# A nanobody against an anti-sigma factor antagonist

The surface covered by this nanobody was a patch of helices and adjoining loops, mixing hydrophobic side chains with polar and charged ones. It belonged to an anti-sigma factor antagonist from the Bacteroidota/Chlorobiota group, possibly one domain of a longer protein. Every structure described here, and every gain, loss or lack of change, was estimated by computation rather than measured.

Target sequence: MQFSEERTGKFYVLNVSGRLDASTSSSFEEKLTSIIDSGEKNILINFKELDYISSMGLRVLLQAAKKVKVSQGSISLCEMKDNILEVFDIAGFTQVFQIYKTYNDAVA

Starting nanobody: QVQLVESGGGLVQAGGSLRLSCAASGRTEGIWAEAWFRQAPGKEREFVAAVLSNGGTKYADSVKGRFTISRDNAKNTVFLQMNSLKPEDTAVYYCAALLLDDDLSLDDIFDYWGQGTQVTVSS

Modelled complex:
Amino acid sequence: MQFSEERTGKFYVLNVSGRLDASTSSSFEEKLTSIIDSGEKNILINFKELDYISSMGLRVLLQAAKKVKVSQGSISLCEMKDNILEVFDIAGFTQVFQIYKTYNDAVA
Amino acid sequence: QVQLVESGGGLVQAGGSLRLSCAASGRTEGIWAEAWFRQAPGKEREFVAAVLSNGGTKYADSVKGRFTISRDNAKNTVFLQMNSLKPEDTAVYYCAALLLDDDLSLDDIFDYWGQGTQVTVSS
Repeated sequence: MQFSEERTGKFYVLNVSGRLDASTSSSFEEKLTSIIDSGEKNILINFKELDYISSMGLRVLLQAAKKVKVSQGSISLCEMKDNILEVFDIAGFTQVFQIYKTYNDAVA
Repeated sequence: QVQLVESGGGLVQAGGSLRLSCAASGRTEGIWAEAWFRQAPGKEREFVAAVLSNGGTKYADSVKGRFTISRDNAKNTVFLQMNSLKPEDTAVYYCAALLLDDDLSLDDIFDYWGQGTQVTVSS
């Protein structure tokens, strides 16, 4: 699992690649916590290169969304592959997160 | 650990109804979602319906209006009521559960699966 980071307009963008499973979920949690604790309030996670997400990965994402909401910020998601988006929909996460099909829609 | 056992499959004529059951045992208090999937011969496994721990439900477009998913929390059992059955509904139906506090080496989001129950709809 690899991360890259950039800023686009008001968004702090986290690009995530590979697999979000139990072996990588702690790294993902630490990265998100660091970004939120640094004061970033508008976080966009780009899942274009995410190939897999486990139940543990979903838990980390949900916990991060709750944490940033306390700081009056938000986490948005974009560029999910269809199989990943189906997982989010079935698990009820499309009602929890603002999800954009494309990066350009998310940052517009 | 969660264990899932399906029942209620069988042979039914087109237009008929069946009710599938999925009994869960083990660490059922951690279940976030339970779902039904199905797989017809030579086809990929496909999503049918899900019920979330908060009571929300989801359905595949192909079954909306005909199938209803429900949960009896006292019995740790999820039901799939299938009405107006068509030959295209013929498949092995699998129950699955998602636990958000567990790590498994499975390739998909649903951590636990039953053995499946056959549904055959004759024309």

Residues are numbered sequentially along each chain, not by an antibody convention, and all mutations were in the binder. Each design was built on, and compared with, the best one so far, called the baseline. The first baseline was the starting nanobody, which had no reliably predicted position on the target.

1. L98F replaced a CDR3 leucine with a larger aromatic residue. With the baseline's position uncertain, the leucine had no known partners. The modelled interface deteriorated. The mutant could not be placed reliably either, so the contacts offered no explanation.

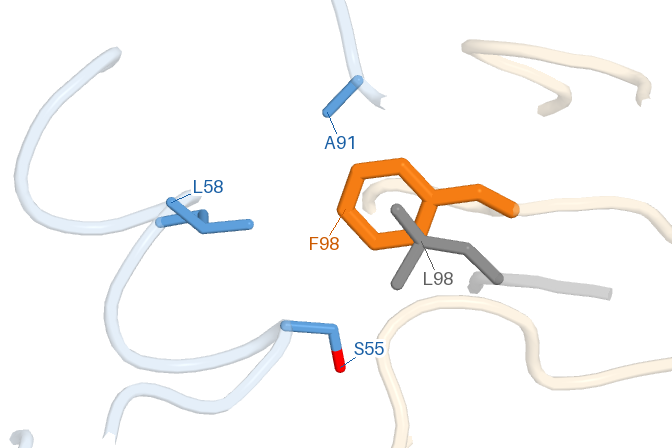
L98F near target S55, L58 and A91, with the old side chain in gray, the new one in orange and target residues in blue. Each close-up shows one of several predicted models, with close polar atoms joined by dashes; the text goes by what most predictions agree on, which may be fewer bonds.

2. L100N exchanged another CDR3 leucine, also without assignable contacts, for a small polar amide. This gave a poorer modelled interface and still no settled placement. Losing hydrophobic surface may have mattered, although no contact could confirm it.

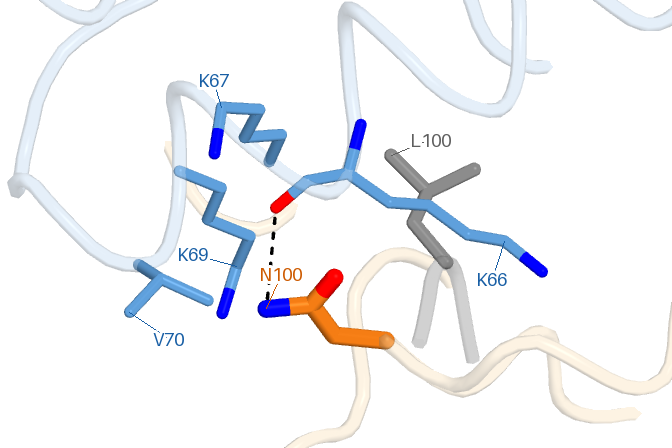
L100N with target K66, K67, K69 and V70, the old binder laid onto the new pose.

3. D111N removed a negative charge near the end of CDR3 while keeping the side chain's shape. The aspartate had no established partner. The modelled interface improved, and the nanobody took up a defined position in which N111 hydrogen-bonded to target S55. An amide can donate hydrogen bonds as well as accept them, and is cheaper to bury than a carboxylate, which may explain the gain. This design became the baseline.

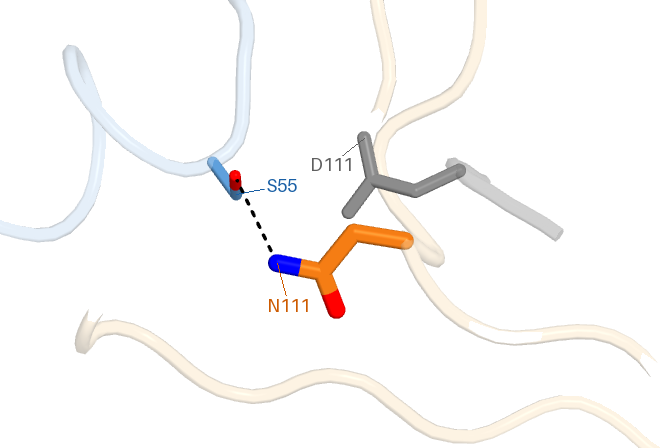
D111N beside target S55.

4. D102P put a proline into CDR3, where the aspartate had only grazed target M56 and R59. The modelled interface deteriorated, and the defined position was lost. Such faint contacts explained little, but proline restricts the backbone and may not have suited the loop as it sat in this baseline.

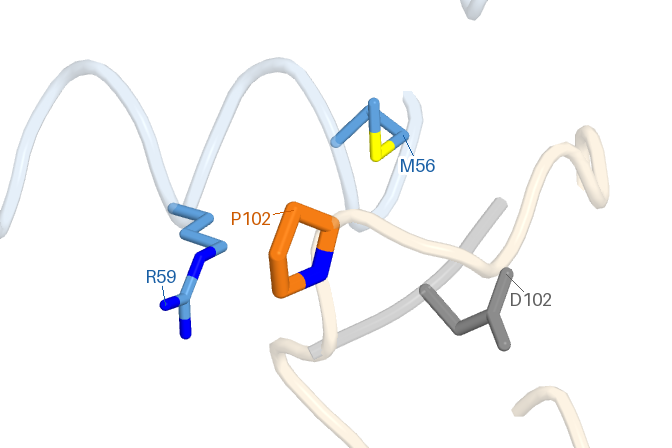
D102P with target M56 and R59.

5. L98S, L99Y and L106H replaced three CDR3 leucines together. L98 had packed against target S55, L99 had brushed the same serine, and the backbone of L106 had hydrogen-bonded to target Y52. The result was a worse modelled interface, with no dependable placement. Making the loop more polar may have disturbed its packing, but no single mutation could be blamed.

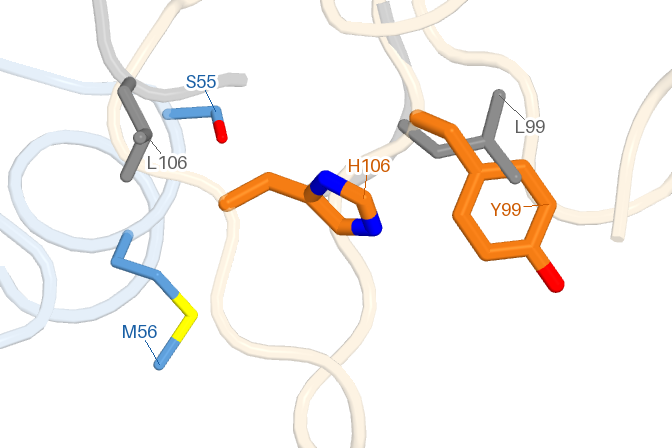
L106H and L99Y near target S55 and M56, the variant laid onto the earlier design's pose.

6. L98M, L100Y and F110Y came next, all in CDR3. L98 had rested on target S55 and F110 on target I90, while L100 had packed against target R59 and F93 and hydrogen-bonded to R59 through its backbone. The modelled interface deteriorated sharply, leaving the binder's position uncertain. The tyrosines may have brought bulk and hydroxyl groups into nonpolar contacts, though their effects could not be separated from the methionine's.

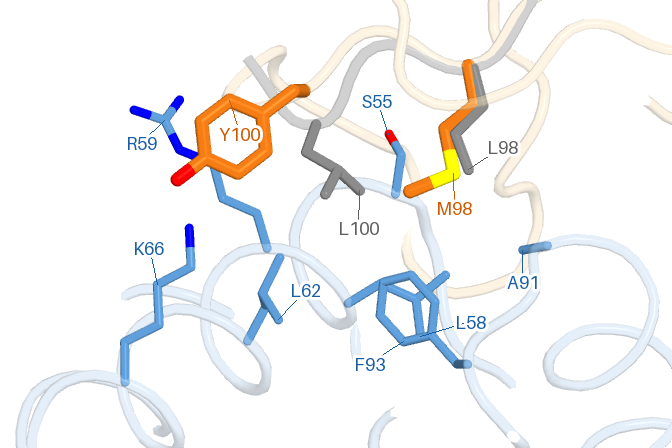
L100Y and L98M among target S55, L58, R59, L62, K66, A91 and F93, the variant laid onto the earlier design's pose.

7. L52N in CDR2 was combined with D102V and D103K in CDR3. L52 had lain against target G92, D102 had skimmed target M56 and R59, and D103 had packed on M56. The modelled interface was essentially unchanged, so the baseline stayed. N52 still met G92, V102 grazed R59, and K103 packed against R59. Binder K58 gained contact with target I90, and binder L100 replaced I109 against target L58. The contacts seemed to have been reshuffled without net benefit.

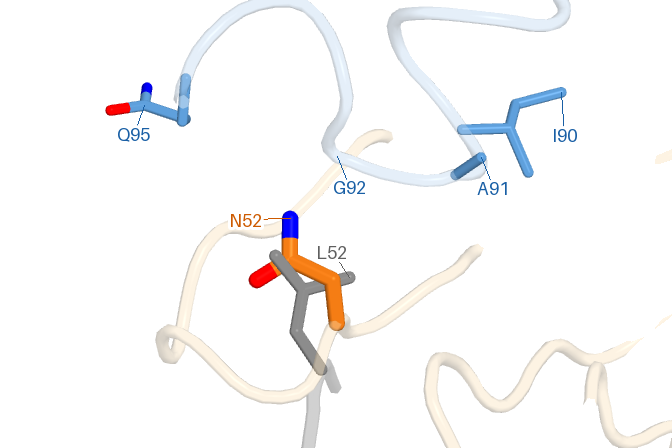
L52N with target I90, A91, G92 and Q95.

8. L52I, D102S and F110I altered the leucine on target G92, the aspartate lightly touching target M56 and R59, and the phenylalanine on target I90. A large deterioration of the modelled interface followed, and no reliable placement remained. Since design 7 had tolerated changes at binder positions 52 and 102, the lost ring at 110 was a plausible suspect, though not an isolated one.

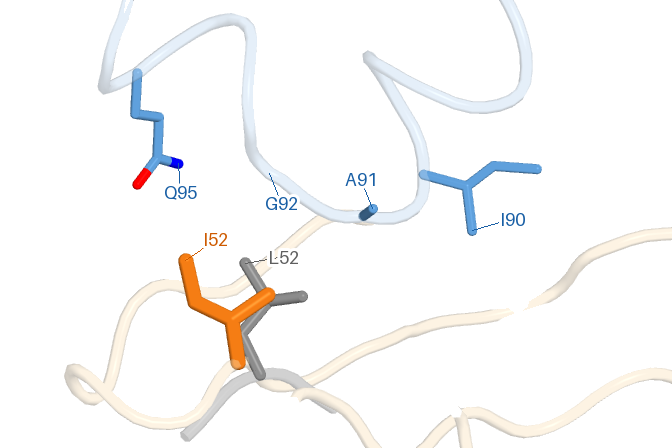
L52I with target I90, A91, G92 and Q95.

9. I109V shortened by one carbon a CDR3 side chain that had packed against target L58 and V87. The modelled interface held about level, and the mutation was not kept. V109 retained the contact with V87 but not with L58, suggesting that the extra carbon contributed little.

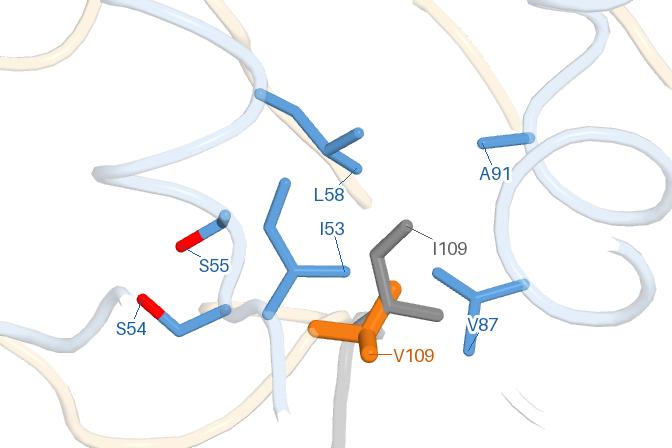
I109V among target I53, S54, S55, L58, V87 and A91.

10. L100D placed a negative charge where leucine had packed against target R59 and F93 and made a backbone hydrogen bond to R59. The modelled interface worsened, and the binder no longer had a clear position. An arginine nearby might suggest a salt bridge, but arginine also has a hydrocarbon stem. Together with L100N, this suggested that nonpolar packing was what the position needed.

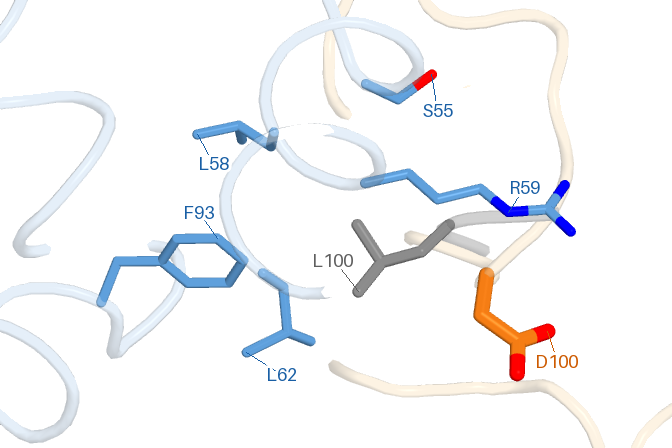
L100D among target S55, L58, R59, L62 and F93, the variant laid onto the earlier design's pose.

11. L52W, L99S and I109V were made together. L52 had contacted target G92, L99 had brushed target S55, and I109 had packed against target L58 and V87. The modelled interface improved, and all three mutations entered the baseline. W52 spread across target I90, A91, G92 and Q95 and hydrogen-bonded to the I90 backbone. S99 made no lasting contact, while V109 kept both of isoleucine's partners. Tryptophan was the likeliest contributor, since glycine leaves backbone exposed for a flat ring to cover, but this design did not isolate it.

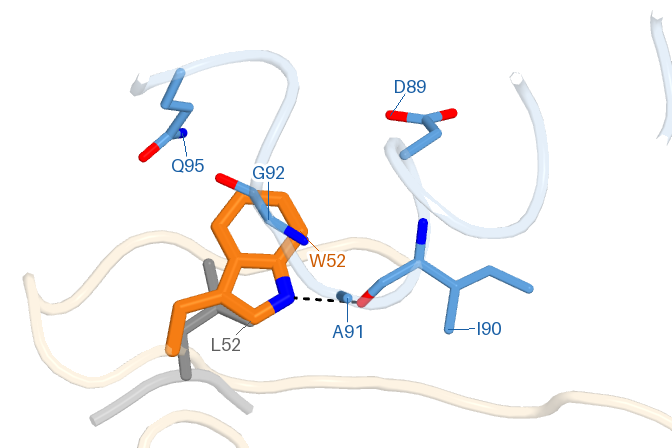
L52W with target D89, I90, A91, G92 and Q95.

12. L98G, L104D and S105D removed one CDR3 side chain and added two negative charges. L98 had packed on target S55, while L104 and S105 had just reached target M56 and A22, respectively. The modelled interface deteriorated severely and lost its defined arrangement. Glycine may have loosened the loop, and the aspartates may have been repelled by neighbouring binder acids or by target D21, but these possibilities remained entangled.

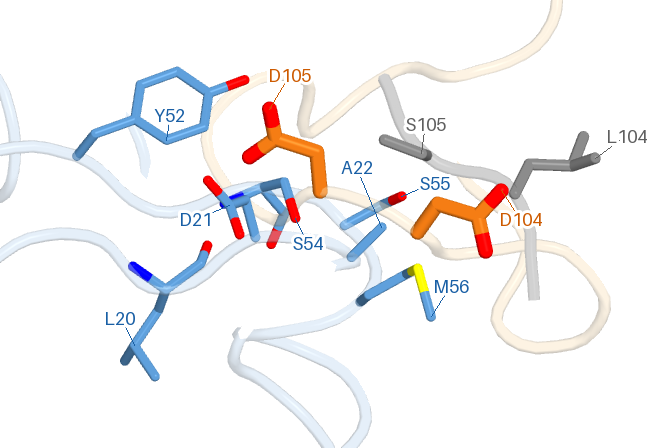
L104D and S105D near target L20, D21, A22, Y52, S54, S55 and M56, the variant laid onto the earlier design's pose.

13. W52V put a small branched residue in place of the tryptophan that covered target I90, A91, G92 and Q95 and bonded to the I90 backbone. The modelled interface deteriorated. V52 only grazed A91 and G92, and new packing of binder W32 on A91 did not compensate. This single change supported the idea that tryptophan's breadth and its ring NH were valuable here.

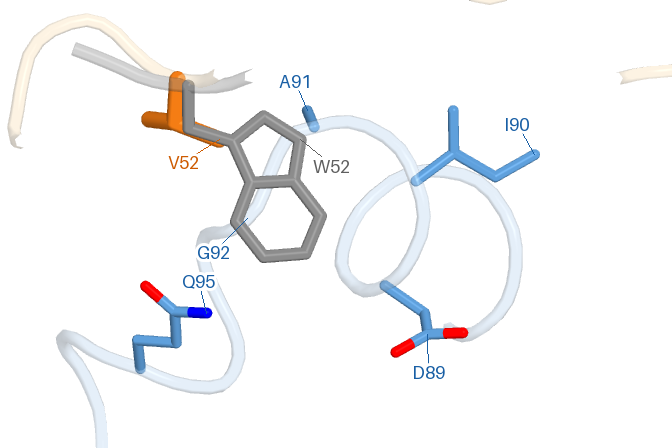
W52V with target D89, I90, A91, G92 and Q95.

14. D102P was tried again, now on the baseline from design 11, where the aspartate lightly touched target R59. The modelled interface improved greatly, and the proline was carried forward. P102 packed against R59. Farther along CDR3, D107 gained packing on target A22 and a hydrogen bond to its backbone, and the D108 backbone gained a hydrogen bond to target S55. Proline may have stiffened the loop in a useful shape. Its opposite effect in design 4 suggested that this depended on the mutations acquired in between.

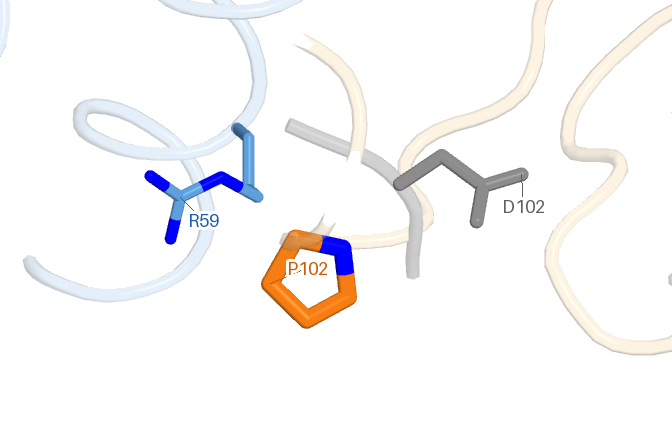
D102P beside target R59.

15. L104V shortened a CDR3 leucine that had no persistent contact with the target. The modelled interface became worse, even though V104 now brushed target M56. The contacts did not account for this, but a side chain that branches close to the backbone may have shifted the loop's preferred shape.

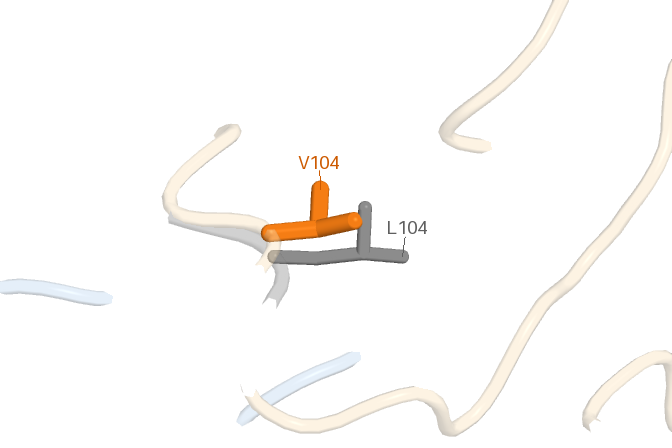
L104V, with no target residue close enough to be drawn.

16. F110V alone replaced the aromatic ring that lay against target I90. The modelled interface deteriorated markedly, and V110 made no lasting contact with the target. Valine was probably too short to reach I90. The tyrosine and isoleucine at this position had also appeared in much poorer designs, consistent with a need for phenylalanine's particular size and nonpolar character.

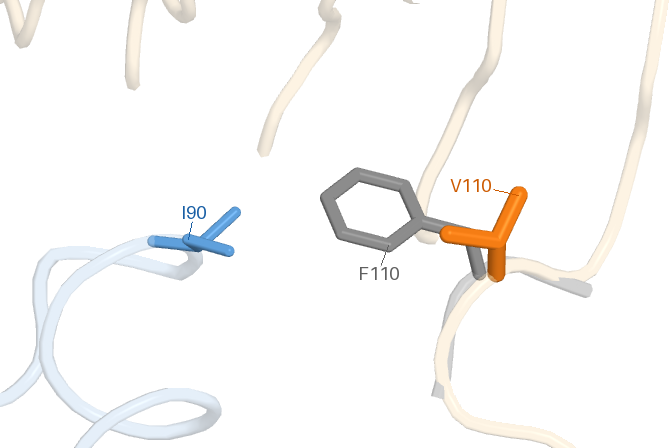
F110V beside target I90.

17. E29S removed a charge from CDR1 at a residue with no stable target contact. It made no appreciable difference to the modelled interface and was not retained. The serine did not engage the target either, so the position probably lay outside the working surface.

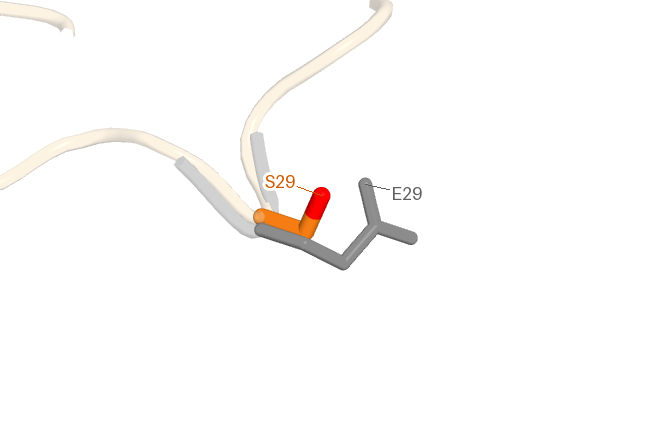
E29S, with no target residue close enough to be drawn.

18. E29S was repeated with A33S in CDR1 and L98V in CDR3. E29 had no steady partner, A33 had grazed target A91, and L98 had lightly touched target S55, L58 and A91. Overall, the modelled interface deteriorated. S29 stayed clear of the target, S33 hydrogen-bonded to the A91 backbone, and V98 brushed only A91. Binder D108 gained a hydrogen bond to target Y52, and binder V109 and F110 gained packing on target L58 and A91, respectively, while D107 lost its packing on target A22. With E29S neutral alone, A33S or L98V probably carried the cost, despite the added hydrogen bonds.

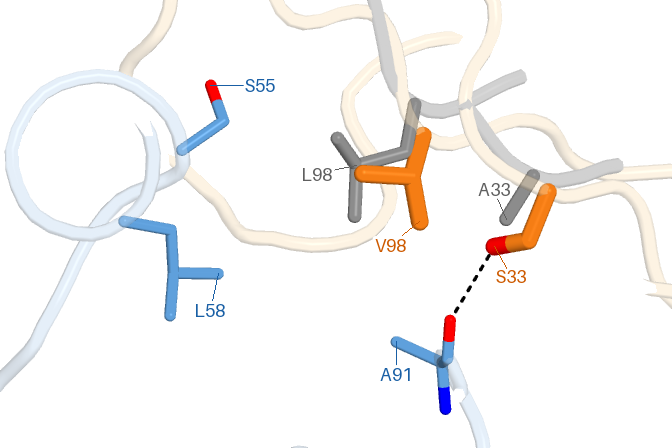
L98V and A33S with target S55, L58 and A91.

19. L98F, L106M and D108N all altered CDR3. L98 had skimmed target S55, L58 and A91, L106 had skimmed target S54, S55 and M56, and the D108 backbone had hydrogen-bonded to S55. The modelled interface came out far worse. F98 packed against S55 and L58, M106 grazed target A22, S54 and S55, and the N108 backbone kept its bonds to S55 while adding one to target Y52. Binder D107 again lost its packing on A22. The contacts hardly explained so large a drop, although L98F had also been unfavorable alone and may have crowded the loop.

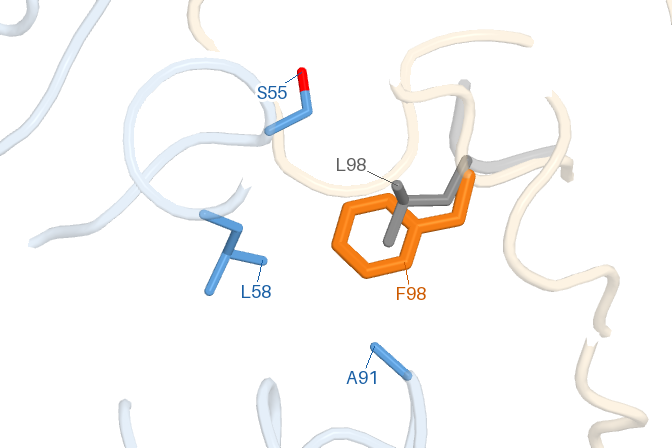
L98F with target S55, L58 and A91.

Design 14 was the best overall, carrying L52W, L99S, D102P, I109V and D111N. Its modelled interface was far better than the starting nanobody's and was predicted with confidence.

Final nanobody: QVQLVESGGGLVQAGGSLRLSCAASGRTEGIWAEAWFRQAPGKEREFVAAVWSNGGTKYADSVKGRFTISRDNAKNTVFLQMNSLKPEDTAVYYCAALSLDPDLSLDDVFNYWGQGTQVTVSS

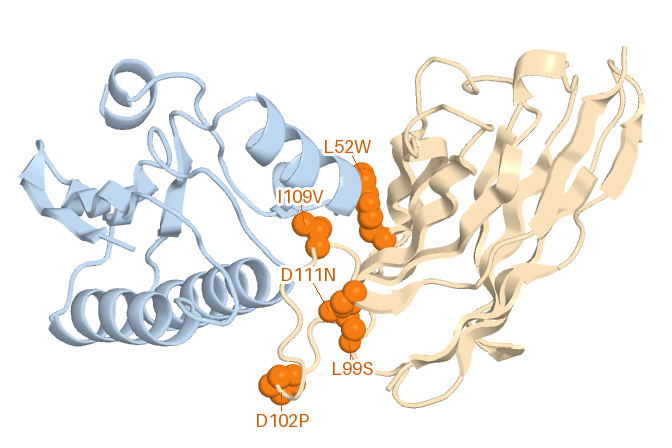
The whole final complex, with the target in pale blue, the binder in pale orange and the side chains that differ from the start as orange spheres.

The predictions favored large hydrophobic side chains over the target stretch from V87 to V96. Binder W52 covered I90, A91, G92 and Q95 and bonded to the I90 backbone, F110 packed on I90, and either valine or isoleucine at binder position 109 served for V87. Other contacts came from binder residues that were never varied, so their importance went untested. W32 packed on target L62, F93 and V96 and bonded to the A91 backbone, framework F47 met target I90, N54 hydrogen-bonded to target Q95, and K58 formed a salt bridge with target D89.

Around target S55 and R59, the predictions favored a neutral amide at binder position 111 to bond with the serine, and nonpolar L100 and P102 against the arginine, with proline helping only in the later baseline. The CDR3 backbone also mattered to the contact pattern, bonding to target S55 through D108 and to target Y52 through D107. That aspartate also engaged target A22, although it sat close to the like charge of target D21.

The predictions disfavored shrinking binder W52, F110 or L104, and putting a small polar or acidic residue at position 100. Every design that replaced binder L98 also fared worse, although only phenylalanine was tried alone. Above all, they favored keeping the aromatic packing and, by inference, the shape of CDR3, since added contacts did not by themselves give a better modelled interface.